# A helical minibinder for a sigma-70 family sigma factor

The surface this binder covers is mostly helical, with leucines and tyrosines bordered by charged side chains. It belongs to a sigma-70 family RNA polymerase sigma factor from Bacillaceae, and the sequence shown may be just one domain. Every structure and binding outcome here is computed rather than measured.

Target: MKSEGLRGSISIDGMTKDDATVYLMRCYGEEIKRLVYTFVKNWQQAEDITQDVYIALYTKLDTFRGESALKSWIYTIAINKSKDFLKSWSYRKLALTDKFTANSNGSVDSAEDGVVSNSEDELLYQAVLSLPIKYREVILLHYYKEFSIREICELLTINESTVKTRLSRARTKLQDSYIHLGGER

Starting binder: MKKRLKAIKRILKRFAKRLKALKKAAKKAGKGDKRELELYADFLKIIMAIFKEDKDDLIEKIKQ

Predicted complex (target, then binder):
Amino acid sequence: MKSEGLRGSISIDGMTKDDATVYLMRCYGEEIKRLVYTFVKNWQQAEDITQDVYIALYTKLDTFRGESALKSWIYTIAINKSKDFLKSWSYRKLALTDKFTANSNGSVDSAEDGVVSNSEDELLYQAVLSLPIKYREVILLHYYKEFSIREICELLTINESTVKTRLSRARTKLQDSYIHLGGER
Amino acid sequence: MKKRLKAIKRILKRFAKRLKALKKAAKKAGKGDKRELELYADFLKIIMAIFKEDKDDLIEKIKQ
């Protein structure tokens, strides 16, 4: 099985529903969890939502028509679950309980030259995660998960003009945030 | 346009050095720290890709 370098060439033909679900989560489970984390900002919640993706895959696998690449279909489910969670009461409750857990990493060996304690790393991290969801999702899908603009259109059910505009504005917001906050001048 | 291009090149050079440092630190780190350092590296790569795209666009515009 090849879990690296996949382009949606994975075949599940001839597999049972159980075997296909397990196989797909072995192929995509970790990248799904990391993507979900970028929305919900909590590893336990990302694991829980990834489990919900497993359930949805199992339930919907019989209805998969092959109209999109299998990877795009799985990511659509993961994104929708993440966005649903962000709108839910559970997320609002969890966010309130975690807001002061600034884990100052006092590890002496955490990063040579202060990489972990580097305020620029934190600024970049916060710049991406502070984007409104409509901008964050297109940035993450395009630059982090390397979906094409056309694939993002299908994934999010928005037209190409909207994807391009959101990417352009998101890029500008990120670049200006960095340059404004004390980048090279 | 050329001033912005020069700034982007400087930023990308610095980010490349920082990405190496983050990856090196992640290899040495314990389990919890490793995950956090890898996330910082992932986000740095996103930002570098955005600046790279802008760099390429600016180079093309200057050629016209």

The 64-residue binder has two helices, and helix 2 makes most of the starting contacts. All edits are to the binder. Each variant is built from and compared with the working design, the best so far.

## 1. Position 47

Q: What does I47L do in helix 2?

A: Predicted binding is about the same, so the working design stands. Isoleucine rests against target L124 and L174, and leucine also reaches Y178. Rearranging the same hydrophobic bulk adds contact without an evident benefit.

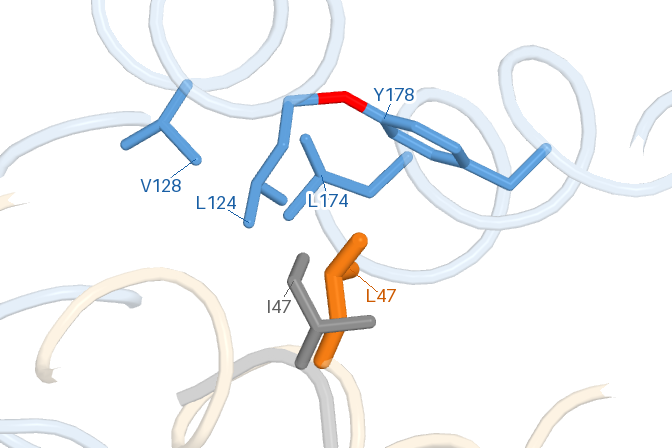
I47L beside target L124, V128, L174 and Y178, with the old side chain gray, the new one orange and target residues blue. Here and below, any dashes link polar atoms that lie close in one sampled model; the text counts only contacts that most of the models share.

## 2. Positions 40, 47, 53 and 62

Q: How do Y40K, I47A, E53K and I62A fare together?

A: They leave predicted binding essentially unchanged and are not kept. Binder K40 trades a hydrogen bond to target E122 for a salt bridge, while A47 loses target L174. Binder K53 puts a positive charge near target R171, formerly a salt-bridge partner. Position 62 has no lasting contact either way. Gains and losses may cancel.

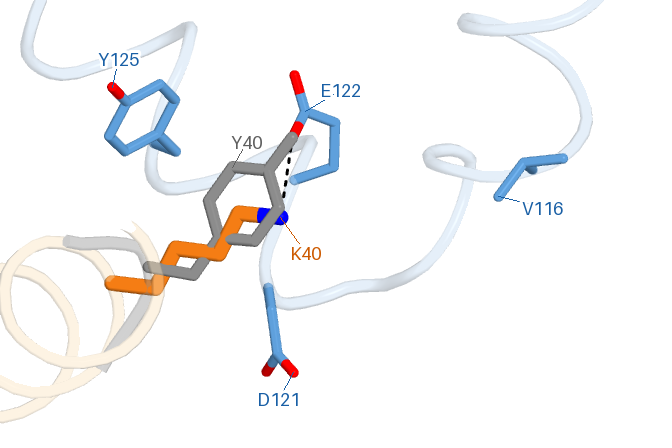
Y40K with target V116, D121, E122 and Y125.

## 3. Position 35

Q: What follows from R35V in helix 2?

A: The variant is predicted to bind about as well and is set aside. Arginine lies against target W43, whereas the shorter valine finds no steady partner. That contact seems dispensable here.

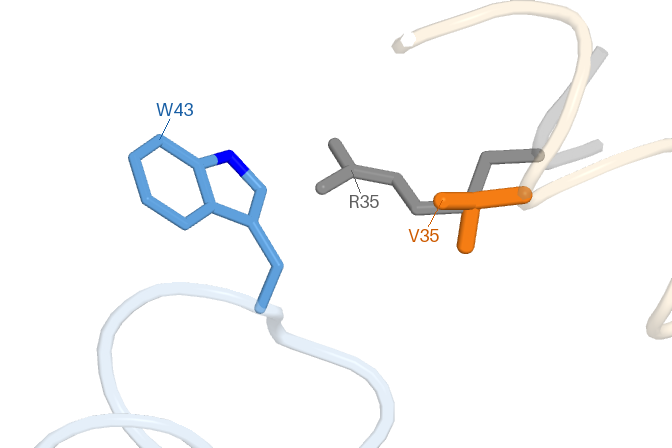
R35V near target W43.

## 4. Positions 38, 43, 44 and 53

Q: What about E38D, F43H, L44A and E53D?

A: Predicted binding holds level, and the working design stays. The more polar binder H43 keeps target Y125 and V128 but loses T38 and L129. Binder D53 retains the hydrogen bond to target Y143 without the salt bridge to R171. Meanwhile, binder D38 settles against target R34, and binder A44 against target Y125. Phenylalanine at 43 appears replaceable.

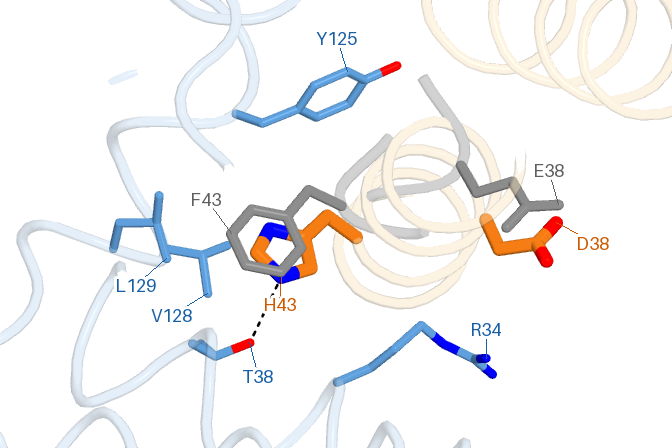
F43H and E38D with target R34, T38, Y125, V128 and L129.

## 5. Position 10

Q: How does R10K in helix 1 compare?

A: No real change in binding is predicted, and the edit is dropped. Lysine preserves the charge but loses arginine's salt bridge to target E184. This pairing, at the target's chain end, probably contributes little.

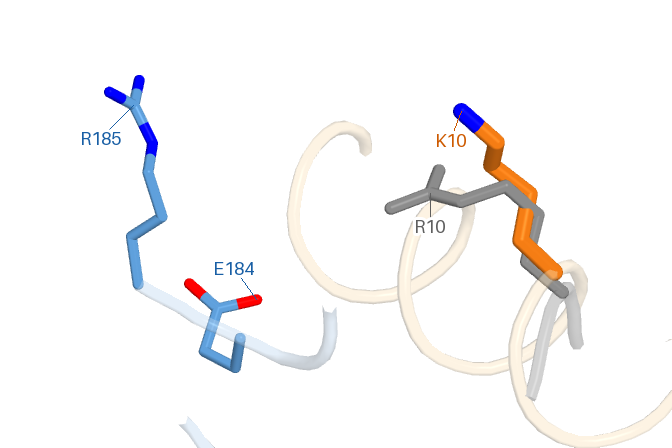
R10K near target E184 and R185.

## 6. Positions 4, 10, 18 and 50

Q: What happens with R4Q, R10D, R18L and I50V?

A: The variant is predicted to bind far more weakly and is discarded. Binder Q4 and D10 have no steady contacts. Binder L18 lies against target L124, giving up arginine's hydrogen bond to N118 and salt bridge to D121. The smaller V50 exchanges target Q175 for L174. Removing these arginines may cost attraction to nearby target acids, but no edit can be singled out.

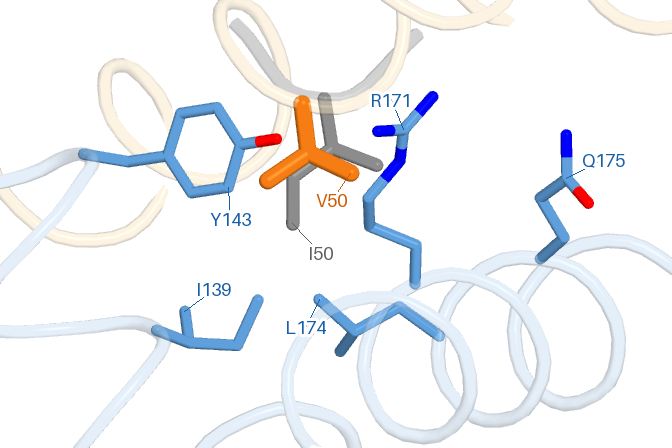
I50V with target I139, Y143, R171, L174 and Q175.

## 7. Positions 14, 18, 39 and 51

Q: Where do R14L, R18Y, L39D and F51L lead?

A: Predicted binding is much worse, so none is kept. The variant has no reliable modelled placement, leaving only the old contacts to interpret. Binder R14 and R18 pair with target E120 and D121, binder L39 touches target Y37 and Y125, and binder F51 touches target Q175 and Y178. Losing those salt bridges while putting a charge against aromatic rings could plausibly disrupt binding.

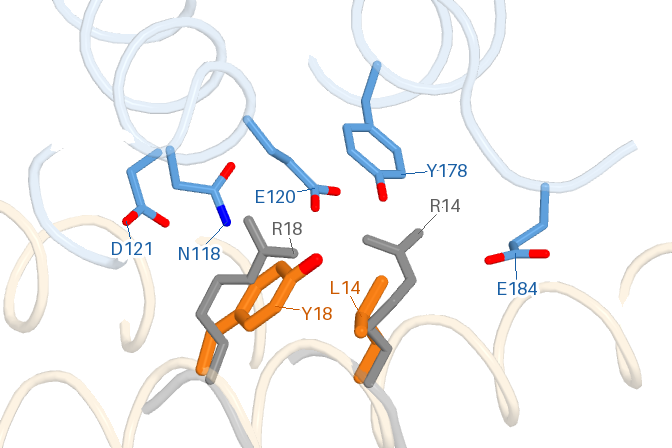
R18Y and R14L, laid onto the earlier design's pose, with target N118, E120, D121 and Y178.

## 8. Positions 15, 23, 38 and 40

Q: What comes of F15L, K23E, E38N and Y40F?

A: The variant is predicted to bind neither better nor worse, and is not adopted. Binder L15 still meets target Y178, while E23 and N38 have no steady partners. Lacking a hydroxyl, binder F40 loses the hydrogen bond to target E122 but stays against D121 and Y125, suggesting that bond is optional.

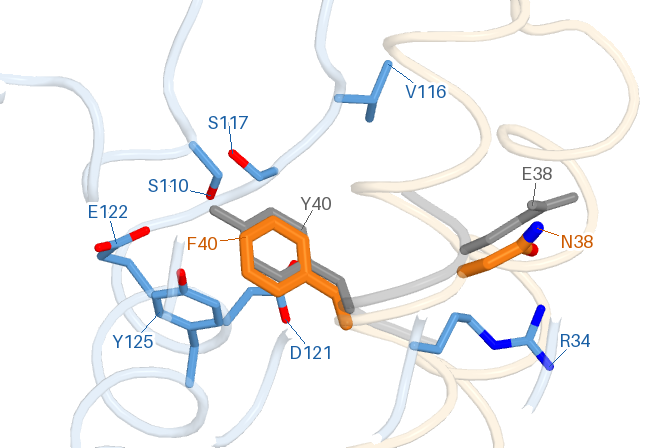
Y40F and E38N with target R34, D121, E122 and Y125.

## 9. Position 3

Q: What is the effect of K3R, early in helix 1?

A: Predicted binding hardly moves, and the working design remains. Both side chains are positive, and neither contacts the target consistently.

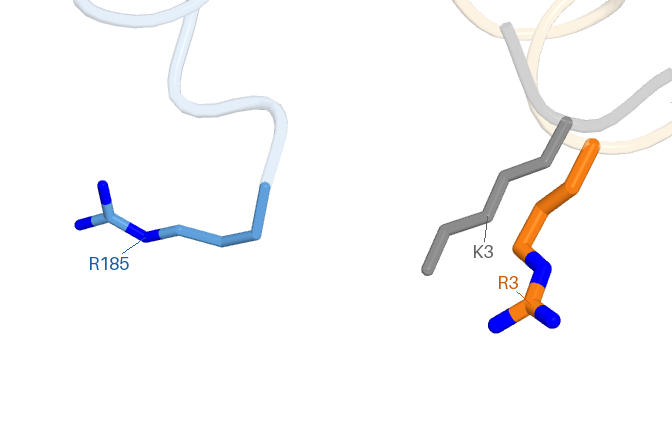
K3R with target R185.

## 10. Positions 7, 18, 35 and 43

Q: How do A7Q, R18Q, R35Q and F43L perform?

A: This variant is predicted to bind more tightly and becomes the working design. Binder Q7 reaches where alanine does not, hydrogen-bonding to the backbone of target I179 and touching G182. Binder Q18 leaves target N118 and D121 for L124. Binder Q35 keeps target W43 and adds a hydrogen bond to K33, while L43 retains only target L129 from phenylalanine's contacts.

The binder also shifts, bringing its I11 against target L181. Glutamine can both pack and hydrogen-bond, which may suit these borders, but the credit belongs to the edits as a group.

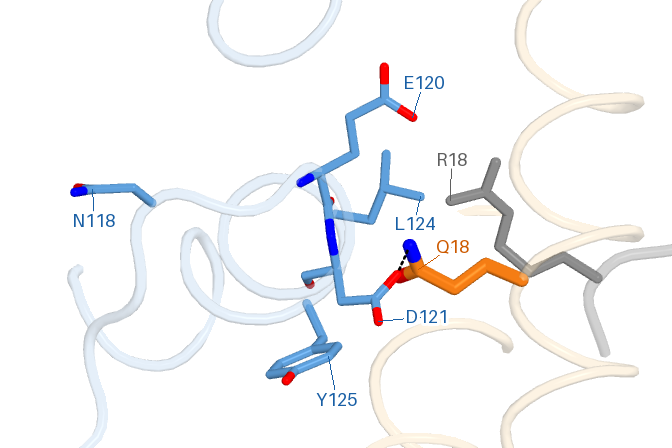
R18Q with target N118, E120, D121, L124 and Y125.

## 11. Positions 4, 10, 51 and 53

Q: What do R4M, R10Y, F51Y and E53I bring?

A: Binding is predicted to be far weaker, and the edits are rejected. No dependable pose emerges. Beforehand, binder R4 grazes target I179, and binder R10 hydrogen-bonds to the backbone of target G182. Isoleucine cannot reproduce binder E53's hydrogen bond to target Y143, and Y51 adds a hydroxyl to a ring that lay against target Q175 and Y178. Either might hurt, but the cause is unresolved.

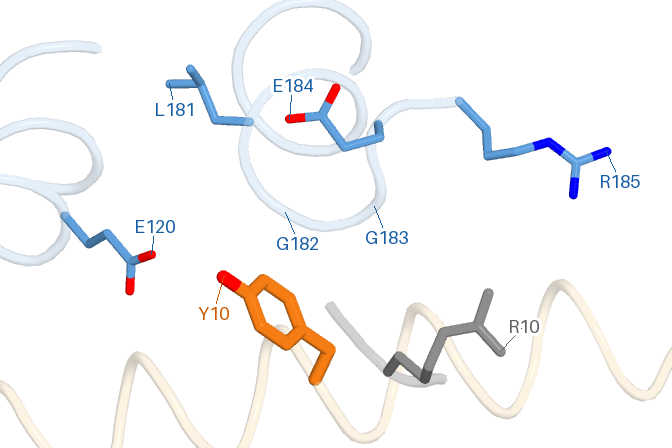
R10Y with target E120, L181, G182 and E184.

## 12. Positions 4, 35, 42 and 43

Q: What results from R4Y, Q35E, D42Y and L43I?

A: The variant is predicted to bind worse, so the working design stays. Binder Y4 meets target I179, and binder I43 adds target Y125 and V128. However, binder Y42, now against target L140 and Y144, forfeits aspartate's salt bridge to R34 and hydrogen bond to Y144. Binder E35 pairs with target K33 but approaches the like-charged E30. The polar costs may outweigh the new packing.

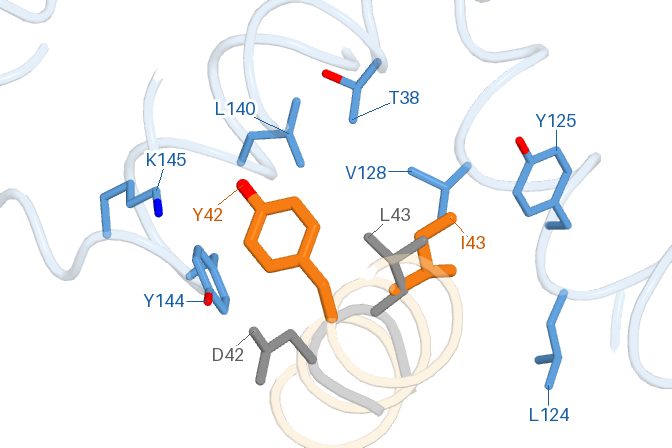
L43I and D42Y with target T38, Y125, V128, L140 and Y144.

## 13. Position 47

Q: What does I47L do in the current working design?

A: It is predicted to bind better and is carried forward. Leucine keeps isoleucine's contacts with target V128 and Y178 and adds L174, which binder F51 now touches too. Binder Y40 gains a hydrogen bond to target Y37. The same edit is neutral in variant 1, so its value apparently depends on the surroundings created in variant 10.

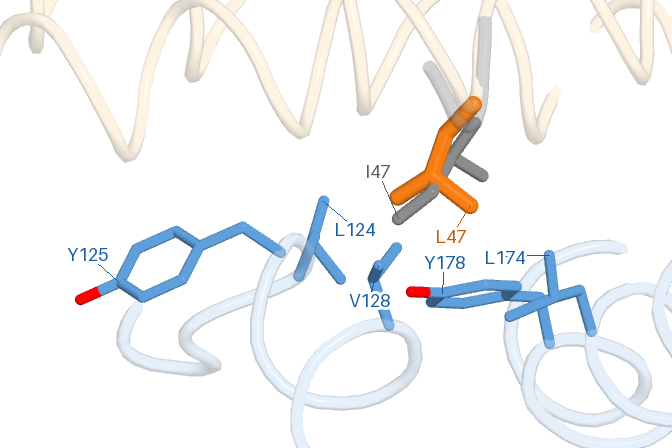
I47L with target L124, Y125, V128, L174 and Y178.

## 14. Positions 35, 43, 47 and 54

Q: How about Q35H, L43D, L47F and D54S?

A: A large drop in binding is predicted, and nothing is kept. Binder H35 loses target W43, and binder S54 loses the salt bridge to target R171. Binder D43 hydrogen-bonds to target Y125 but leaves L129, while the bulkier F47 exchanges target Y178 for L124. The binder shifts, and its I11 loses target L181. A charge at 43, facing a hydrophobic patch, is one likely cost.

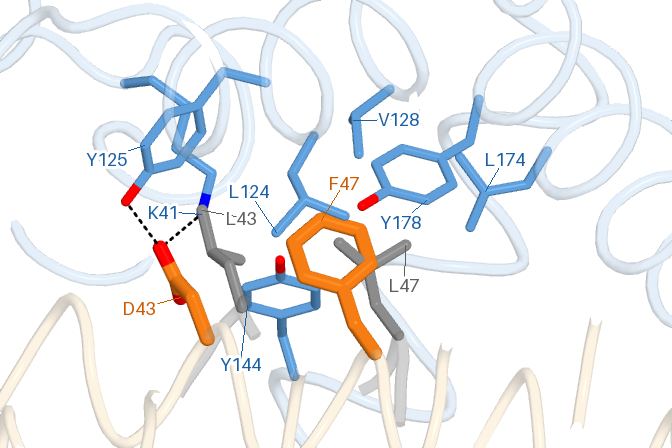
L47F and L43D with target L124, Y125, V128, L174 and Y178.

## 15. Positions 10, 38, 44 and 47

Q: What changes with R10K, E38R, L44I and L47A?

A: The variant is predicted to bind much more weakly and is left behind. Binder K10 only brushes target E184, and position 38 still lacks a partner. Binder I44 loses target Y125, while A47 touches only target L124, abandoning V128, L174 and Y178. The pose moves as well. Lost hydrophobic packing may be responsible, though variant 2 tolerates alanine at 47 in a different setting.

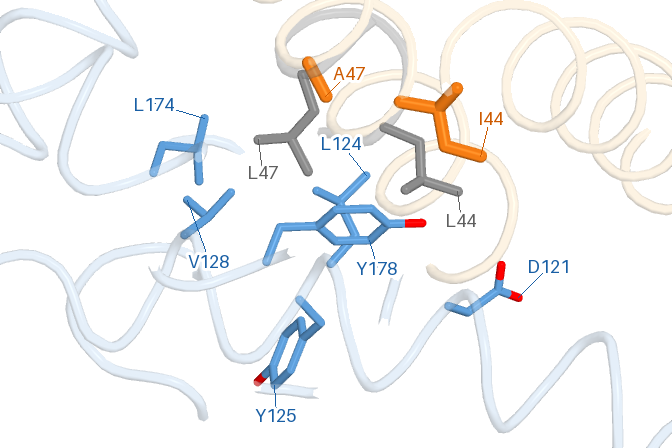
L47A and L44I with target L124, Y125, V128, L174 and Y178.

## 16. Positions 11, 36, 46 and 53

Q: What is the outcome of I11S, E36I, I46L and E53L?

A: Predicted binding is far worse, and the working design is retained. Binder L46 adds target I139 and L140, but the small, polar S11 loses target L181 and G182. Binder I36 cannot keep glutamate's hydrogen bond to target W43, and binder L53 gives up polar links to target Y143 and R171. These losses probably outweigh the extra packing.

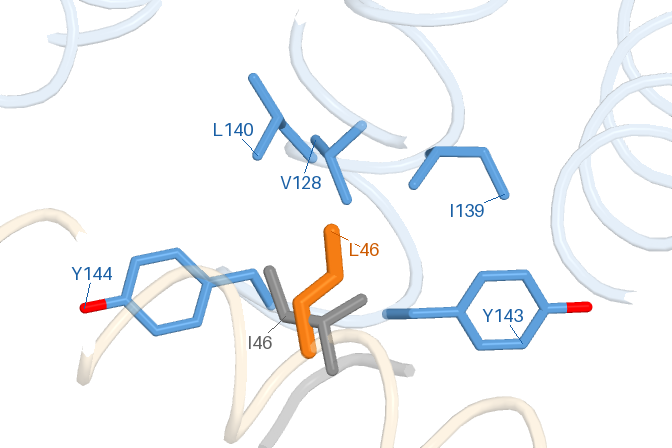
I46L with target V128, I139, L140, Y143 and Y144.

## What this target wants

The best design is variant 13, carrying A7Q, R18Q, R35Q, F43L and I47L. It is predicted to bind far better than the start, with a confidently modelled interface.

Final binder: MKKRLKQIKRILKRFAKQLKALKKAAKKAGKGDKQELELYADLLKILMAIFKEDKDDLIEKIKQ

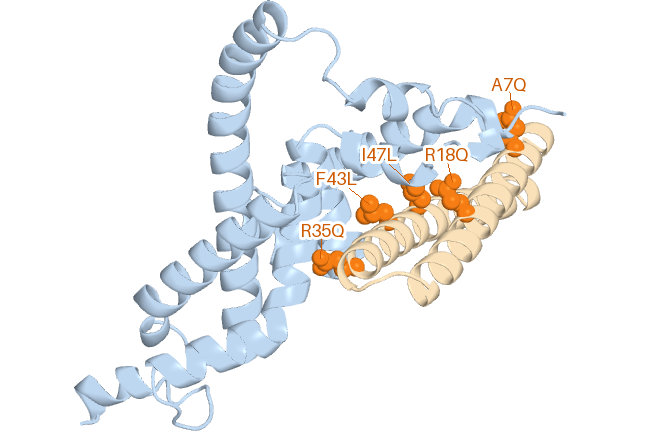
The final complex, with the target pale blue, the binder pale orange and side chains that differ from the start as orange spheres.

The predictions favor a hydrophobic face on helix 2. Binder L39, L43, L44, I46, L47, I50 and F51 cover a target surface including Y37, L124, Y125, V128, L129, Y143, Y144, L174 and Y178. Leucine at 47 is the only improvement isolated, and only after the edits of variant 10. From helix 1, binder I11 and F15 add hydrophobic contact around target Y178.

Around that face, the favored design is polar, with glutamines at 7, 18 and 35. Binder R14 and Q18 hydrogen-bond to the target backbone, binder E36 to target W43, and binder E53 and D54 pair with target R171.

The predictions argue against aspartate at 39 or 43, hydrophobic replacements at 18 or 53, and shrinking 11 or 47 in the final design, although each warning comes from combined edits. They favor hydrophobic side chains that fit the centre, with hydrogen-bonding partners kept along its edges.